The target was an Rrf2 family transcriptional regulator from Synergistales.

Target sequence: MKLSTKARYGLRAMMCLALAENGKVTMARVISEKEGLPLSYLEQLFAMLKRGGLVRSLKGPSGGYALARPAKEISLAEVITALEGRICIASCEDVAICRPHPASCALKEILDGANEALLAYFQEMTLADFAEIQLEKTAATLRAAEVSH

Starting binder sequence: GLLEDFIAAKNEAEELQVLIRALKQPPNEDSGSDARFALMFISENADALSPEQIAEGRRVAREVLAAQ

Backbone model:
């Protein structure tokens, strides 16, 4: 199983919003420059996330995007789901094609359990957790550069 | 358009083909940023791309950047 590029780039964009303090509006161009994502592509990701209720947009020359809820209340599972539809290691359709009665398929049961475990992992992790991990990695890198200089 | 095709692509190989097609069009104000994104995309997704796709994508993106 591999997260789509939409999910991976969308998570990075949402992390940038989580790093902005107290629901502060962030211009898409700032995120585009920081993450190296084309502006128009990033705006399409935000349209999907807005439909998912995870971001809000603000009009005007100082407009941009902000989280719709506090970062500590938005799980990574919510972000991935808004961009991919569901978190899944393998399609239940493939199992159904191979067997006429999926309830009799032990492999389907095993795969459903794995999908549930993956979902639970991302449900437990919030955008605030993601942002905190990034801040620690940034701080560690800066400390290493200062020591090496 | 290009962005609809990129978002609709089913995998990294198709996404890269969309980027390559866009970079082969006449230059515009976004060509430089699109070329830099293509290079980043290849770097981050190399495991999902063939060596031929990587080489072509890098070649096209570098040609666009050289023309800047």
């Amino acid at each position: 199983m591999k997260l789509s590029t939409k999910a991976r780039y969308g998570l990075r964009a949402m992390m940038c919003l989580a790093l902005a303090e107290n629901g502060k509006v962030t211009m898409a161009r700032v995120i585009s420059e920081k993450e190296g994502l084309p502006l128009s592509y990033l705006e399409q990701l935000f349209a999907m996330l807005k439909r998912g209720g995870l971001v809000r947009s603000l009009k005007g020359p100082s407009g941009g995007y902000a989280l719709a809820r506090p970062a500590k209340e938005i799980s990574l599972a919510e972000v991935i789901t808004a961009l991919e539809g569901r978190i899944c290691i393998a399609s239940c359709e493939d199992v159904a094609i191979c067997r006429p009665h999926p309830a009799s398929c032990a492999l389907k049961e095993i795969l459903d359990g794995a999908n549930e475990a993956l979902l639970a992992y991302f449900q437990e992790m919030t955008l605030a957790d993601f942002a905190e991990i990034q801040l620690e990695k940034t701080a560690a890198t800066l400390r290493a550069a200062e020591v090496s200089h | 358009g290009l962005l609809e095709d990129f978002i609709a692509a089913k995998n990294e190989a198709e996404e890269l083909q969309v980027l390559i097609r866009a970079l082969k069009q006449p230059p515009n104000e976004d060509s430089g940023s699109d070329a830099r994104f293509a290079l980043m995309f290849i770097s981050e997704n190399a495991d999902a791309l063939s060596p031929e796709q990587i080489a072509e994508g890098r070649r096209v993106a570098r040609e666009v950047l050289a023309a800047q």

All structures here were modeled, and every verdict on binding is a prediction drawn from those models, not a measurement.

The first step was E12→R, in the binder's second helix. The glutamate formed salt bridges with the target's K2 and R8 and rested against T5. The swap was predicted to weaken binding sharply, and the model could not place the binder reliably. Arginine put a positive charge beside positive target residues, probably turning attraction into repulsion.

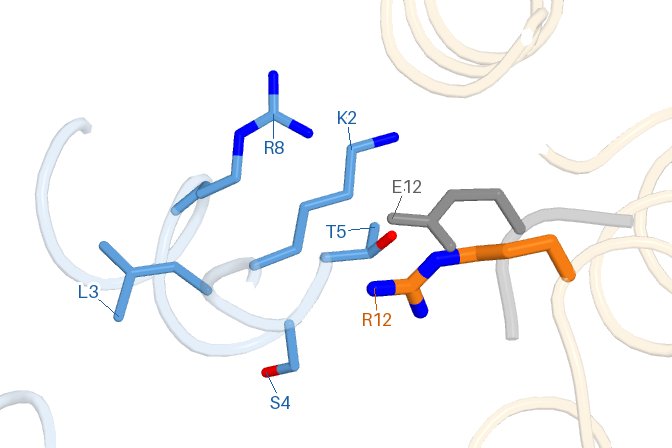
E12→R near the target's K2, T5 and R8, with the old side chain gray, the new one orange and the target's residues blue. Throughout, dashed lines are the polar contacts of just the one model drawn; some don't hold up in repeat predictions, and the text doesn't count them.

With the starting design still the template, the next step was F6→E + F37→L. F6, in the first helix, lay against the target's Y41, while F37, in the third, covered its Y9, L37 and P38. Predicted binding fell steeply, and no dependable pose emerged. Losing either aromatic ring could have cost nonpolar contact, but the pairing hid which mattered more.

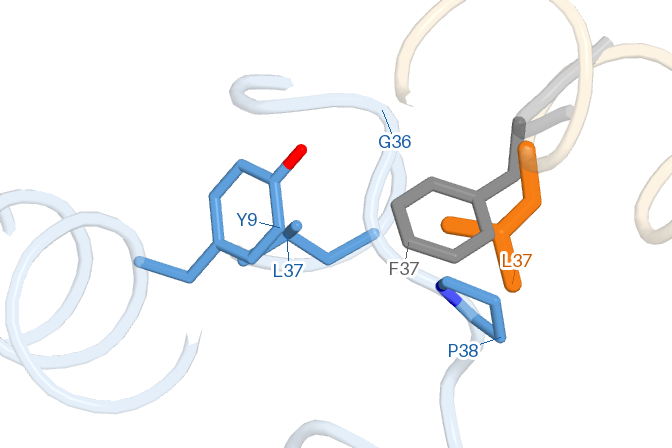
F37→L near the target's Y9, L37 and P38, with the variant laid onto the earlier design's pose.

M40→Q changed a third-helix methionine that packed against the target's Y9 and G36. It was predicted to weaken binding greatly, leaving the binder's position uncertain. Glutamine has a similar length, but its polar amide may be a poor substitute for a greasy thioether beside a tyrosine ring.

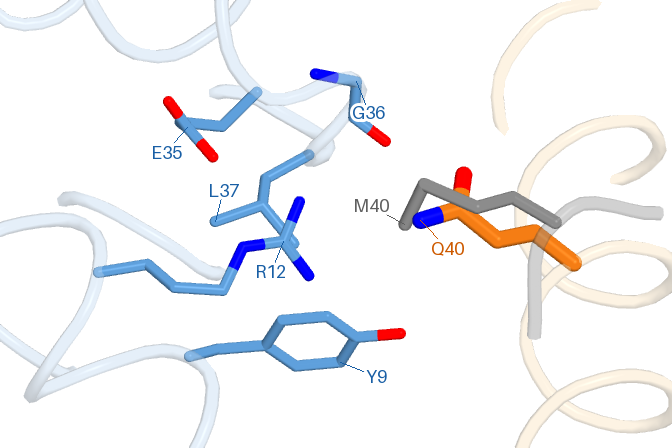
M40→Q near the target's Y9 and G36.

E12→I returned to the glutamate that paired with the target's K2 and R8. The prediction was for much weaker binding, with no trustworthy placement. Isoleucine carries no charge, which suggested that avoiding repulsion was not enough and that the salt bridges themselves mattered.

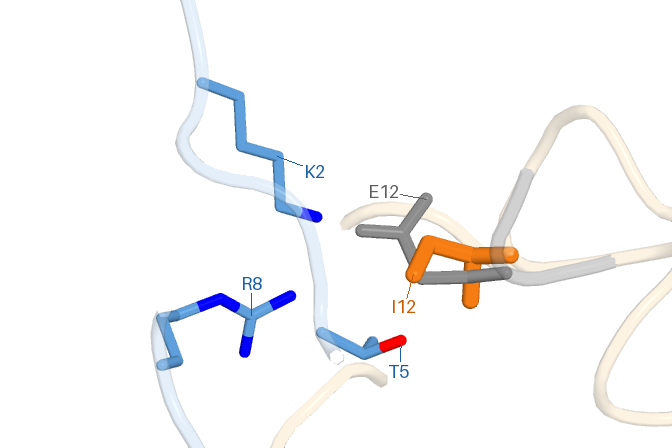
E12→I near the target's K2, T5 and R8, with the variant laid onto the earlier design's pose.

Next came L3→M + E12→W. The first-helix leucine touched the target's S40 and Y41, and E12 held its K2 and R8. Together the swaps were predicted to weaken binding severely, and the complex could not be modeled with confidence. Losing the negative charge again was a plausible cause, though the methionine's share was unknown.

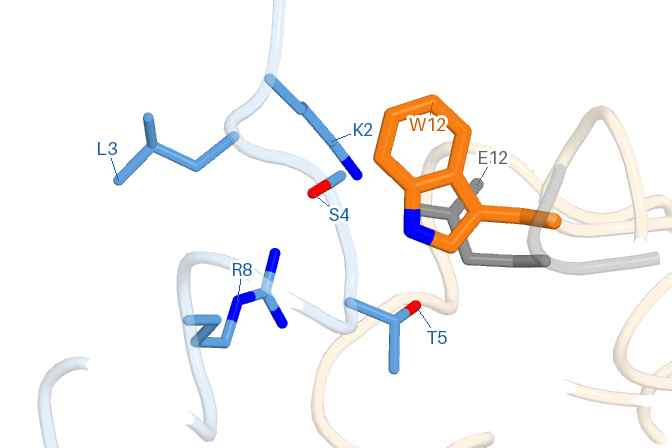
E12→W near the target's K2, T5 and R8.

E4→T altered a first-helix glutamate that had no lasting contact with the target. This swap was predicted to strengthen binding, and the variant became the template. The threonine made no lasting contact either, so the interface offered no direct explanation.

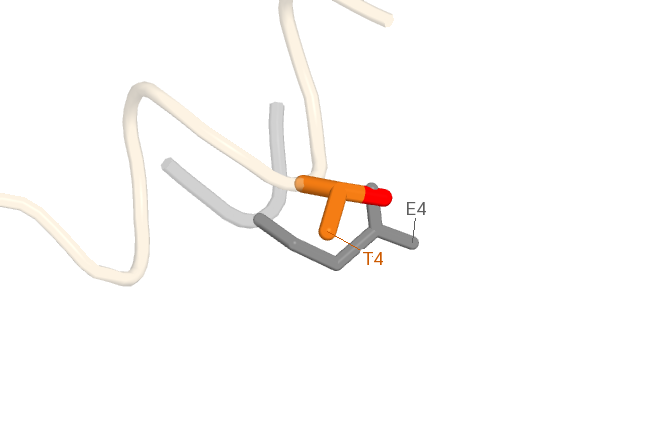
E4→T, with no target residue close enough to be drawn.

On that template, I7→A + F41→W changed two nonpolar residues. I7, in the first helix, sat against the target's K6, Y41 and Q44, and F41, in the third, against its T5 and Y9. A large loss of binding was predicted, and the pose became unreliable. Alanine may have left a gap, tryptophan may have crowded its neighbors, or both.

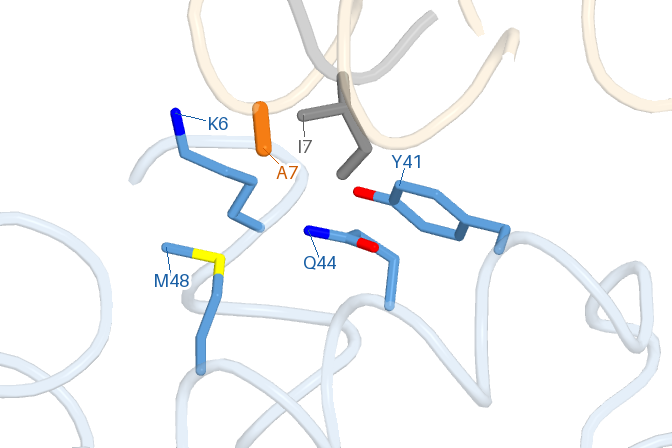
I7→A near the target's K6, Y41 and Q44.

F37→I replaced the ring that lay across the target's Y9, L37 and P38. Alone, it was predicted to weaken binding drastically, and the binder found no convincing position. Isoleucine is also hydrophobic, so the patch seemed to need phenylalanine's reach and flat face, which the earlier leucine had lacked as well.

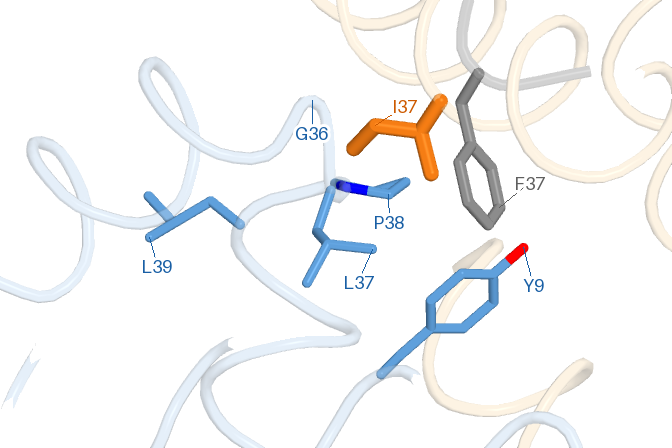
F37→I near the target's Y9, L37 and P38, with the variant laid onto the earlier design's pose.

F6→H put an imidazole where the binder's phenyl ring met the target's Y41. Binding was predicted to be far weaker, and the model gave no firm arrangement. Histidine is aromatic but smaller and more polar. Both this result and the earlier one with glutamate fitted a preference for a nonpolar partner beside that tyrosine.

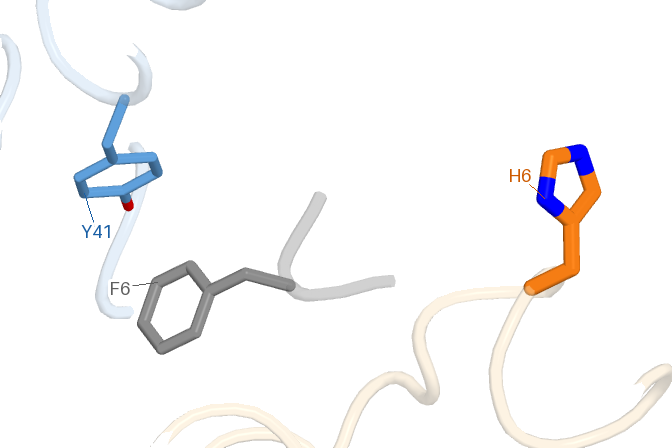
F6→H near the target's Y41, with the variant laid onto the earlier design's pose.

M40→Q was then tried on the T4 template, where the methionine leaned on the target's Y9. It was predicted to weaken binding. The glutamine only grazed the target's R12 and G36, and other packing disappeared too: the binder's E12 against T5, F37 against L37 and F41 against Y9. The methionine apparently helped keep neighboring side chains seated.

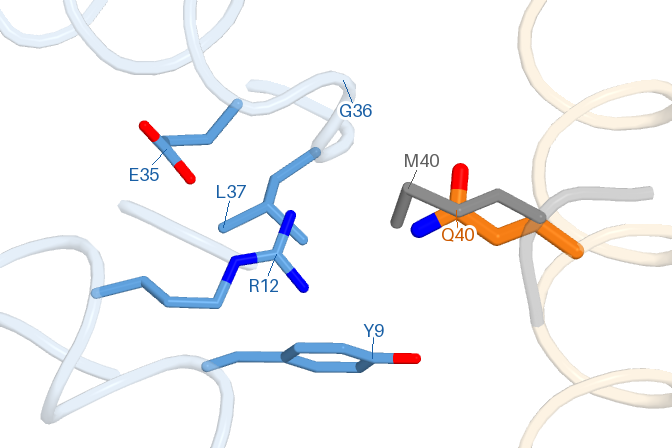
M40→Q near the target's Y9, R12 and G36.

N45→F swapped a third-helix asparagine that hydrogen-bonded to the target's R8. This was predicted to weaken binding substantially, and no credible pose remained. A phenyl ring cannot accept that hydrogen bond, and its bulk may have fitted badly in this polar corner.

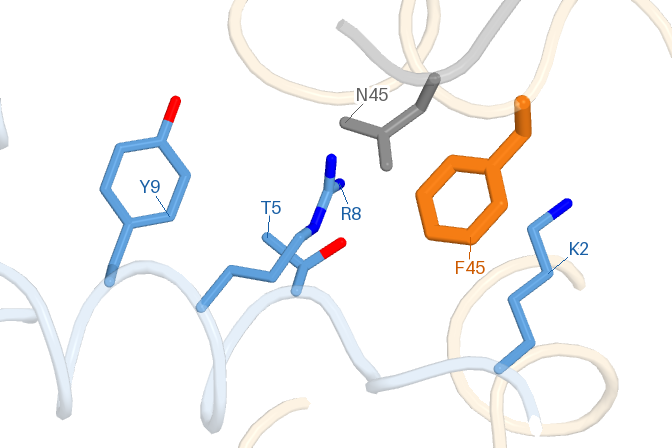
N45→F near the target's T5, R8 and Y9.

In the second helix, E15→R changed a glutamate that both packed against the target's T5 and hydrogen-bonded to it. Predicted binding dropped heavily, with the binder's placement in doubt. Arginine probably gave up that bond while adding positive charge to a region already bearing the target's K2 and R8.

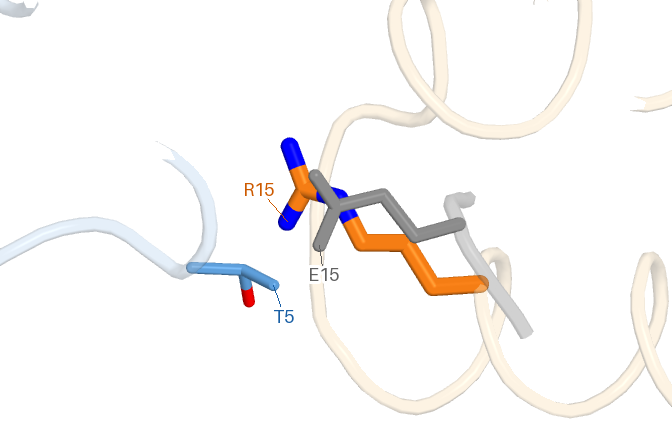
E15→R near the target's T5.

S33→E + D34→N changed adjacent residues in the third helix. The serine had no consistent target contact, and the aspartate just brushed the target's P38. The pair was predicted to strengthen binding and was carried into the template. E33 now lay against P38 and hydrogen-bonded to the backbone of the target's L39, while N34 still only skimmed P38. The new bond was a possible reason, but this step could not separate the two swaps.

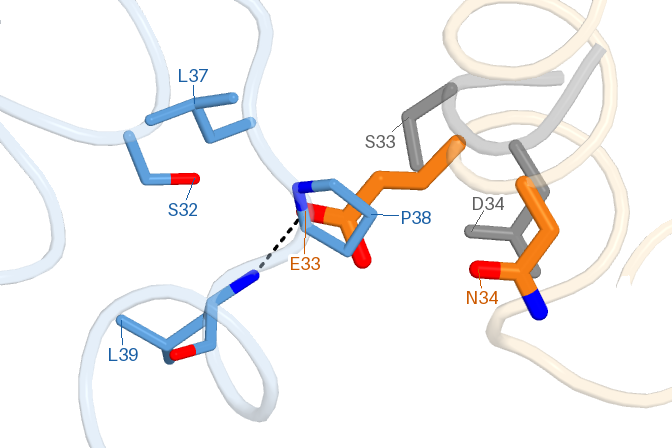
S33→E + D34→N near the target's P38 and L39.

M40→Q came up again on the updated template, with the methionine touching the target's Y9 and G36. Once more, it was predicted to weaken binding. The glutamine hydrogen-bonded to the backbone of the target's E35 and kept contact with G36, but no longer packed on Y9. Evidently a new hydrogen bond did not repay the lost nonpolar contact.

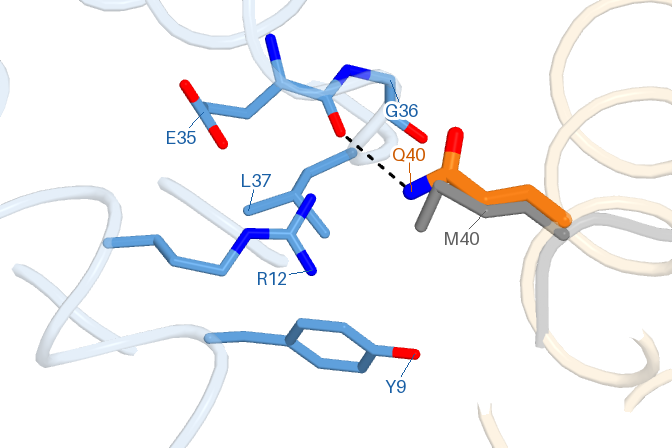
M40→Q near the target's Y9, E35 and G36.

E12→R was also repeated, at the glutamate still bridging to the target's K2 and R8. The model predicted far weaker binding and could not settle on a pose. The swaps kept since the first step did not seem to offset the charge reversal.

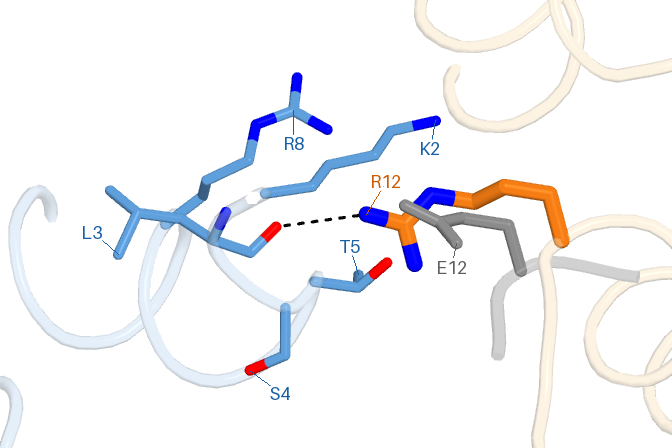
E12→R near the target's K2, T5 and R8.

E12→Q + M40→H changed that same glutamate along with the methionine beside the target's Y9 and G36. The combination was predicted to weaken binding a great deal, again without a reliable structure. Glutamine kept the shape of glutamate but not its charge, and histidine made position 40 more polar. Either could have been responsible, given the earlier results at both sites.

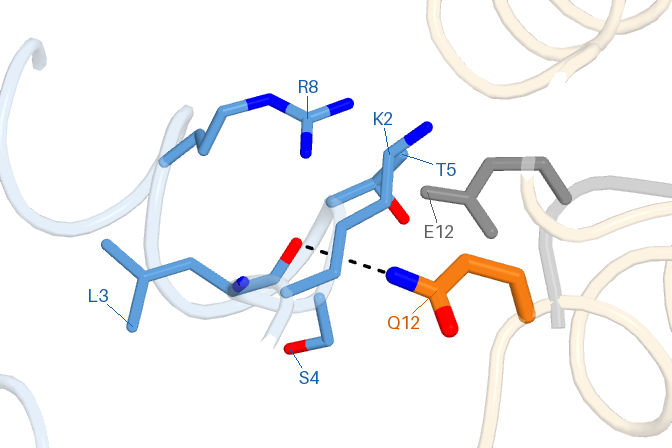
E12→Q near the target's K2, T5 and R8.

L3→W enlarged a first-helix residue that, in this template, touched the target's S40, Y41 and Q44. Stronger binding was predicted, and the tryptophan joined the template. It kept S40 and Y41, gave up Q44 and reached the target's P38. The broad indole ring likely covered more of this surface, and proline rings often pack well against aromatic ones.

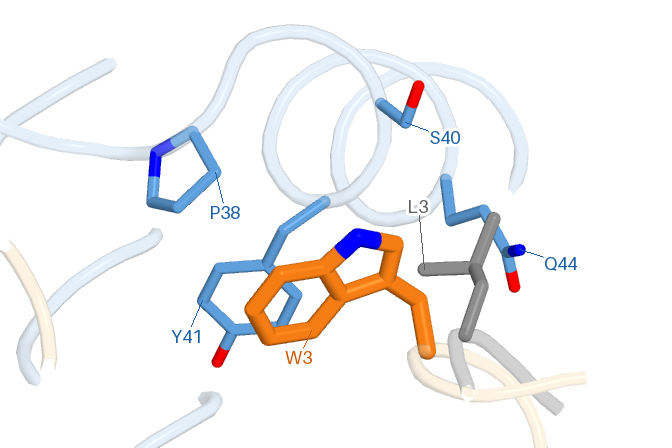
L3→W near the target's P38, S40, Y41 and Q44.

F41→Y added a hydroxyl to the binder ring that rested on the target's T5 and Y9. The swap was predicted to leave binding about the same, so the template kept phenylalanine. Tyrosine made the same contacts, although the binder's E12 stopped packing against T5. The shared ring seemed to do the work, with no evident benefit from the hydroxyl.

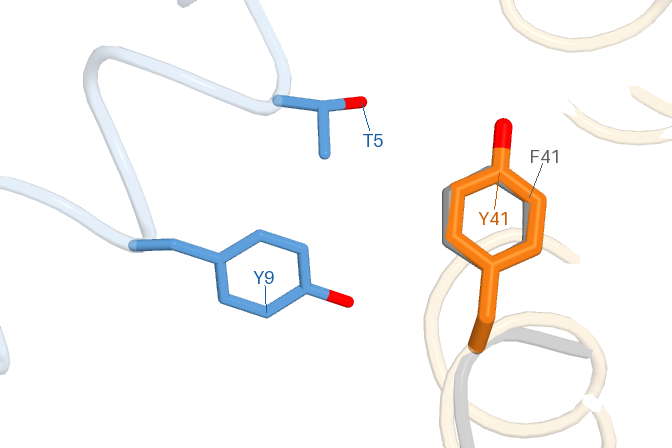
F41→Y near the target's T5 and Y9.

E33→S restored the original serine in place of the glutamate that touched the target's P38 and bonded to its L39 backbone. Predicted binding was essentially unchanged, and the template stayed as it was. Serine lost the hydrogen bond and hardly reached P38, so those contacts looked dispensable, at least with W3 present. That cast doubt on crediting E33 for the earlier gain, without proving that N34 had caused it.

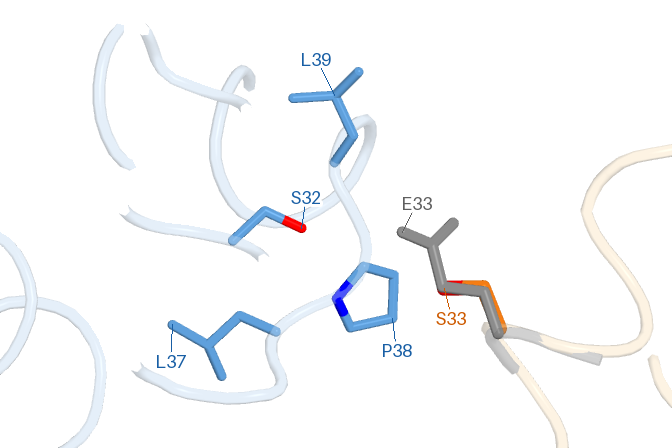
E33→S near the target's P38 and L39.

The best design carried L3→W + E4→T + S33→E + D34→N. It was predicted to bind far more strongly than the starting design, with a confidently modeled interface.

Final binder sequence: GLWTDFIAAKNEAEELQVLIRALKQPPNEDSGENARFALMFISENADALSPEQIAEGRRVAREVLAAQ

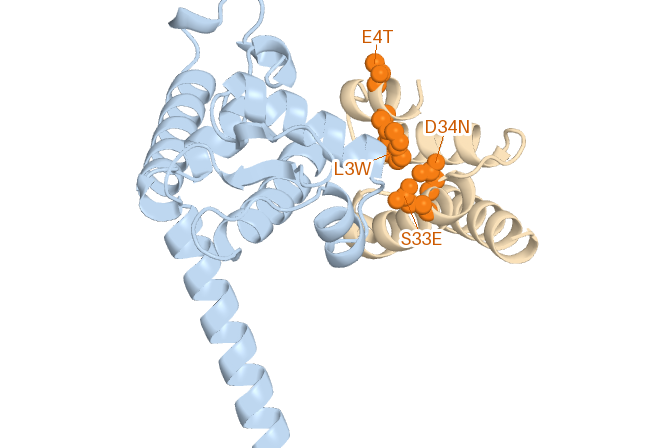
The whole final complex, with the target pale blue, the binder pale orange and the side chains that differ from the start shown as orange spheres.

For this target, the predictions favored a binder with polar partners for the target's basic residues and T5. That meant a negatively charged E12 facing K2 and R8, with E15 hydrogen-bonding to T5 and N45 to R8. The binder's E44 also bonded to the target's Y9 and formed a salt bridge with R12, though it was never varied.

Around the target's tyrosines, the predictions favored large nonpolar side chains. The binder's F37, M40 and F41 gathered on Y9, with tyrosine tolerated at position 41. Its W3, F6 and I7 gathered on Y41, with W3 extending to P38. T4 and the E33 and N34 pair came with predicted gains, but for unclear reasons.

The changes to avoid, by the same predictions, were removing the negative charge at binder position 12, putting arginine at 15, making 6 or 40 more polar, trading the ring at 37 for a smaller aliphatic group, and placing a bulky hydrophobic residue at 45. An added hydrogen bond was not, by itself, a sign of stronger predicted binding.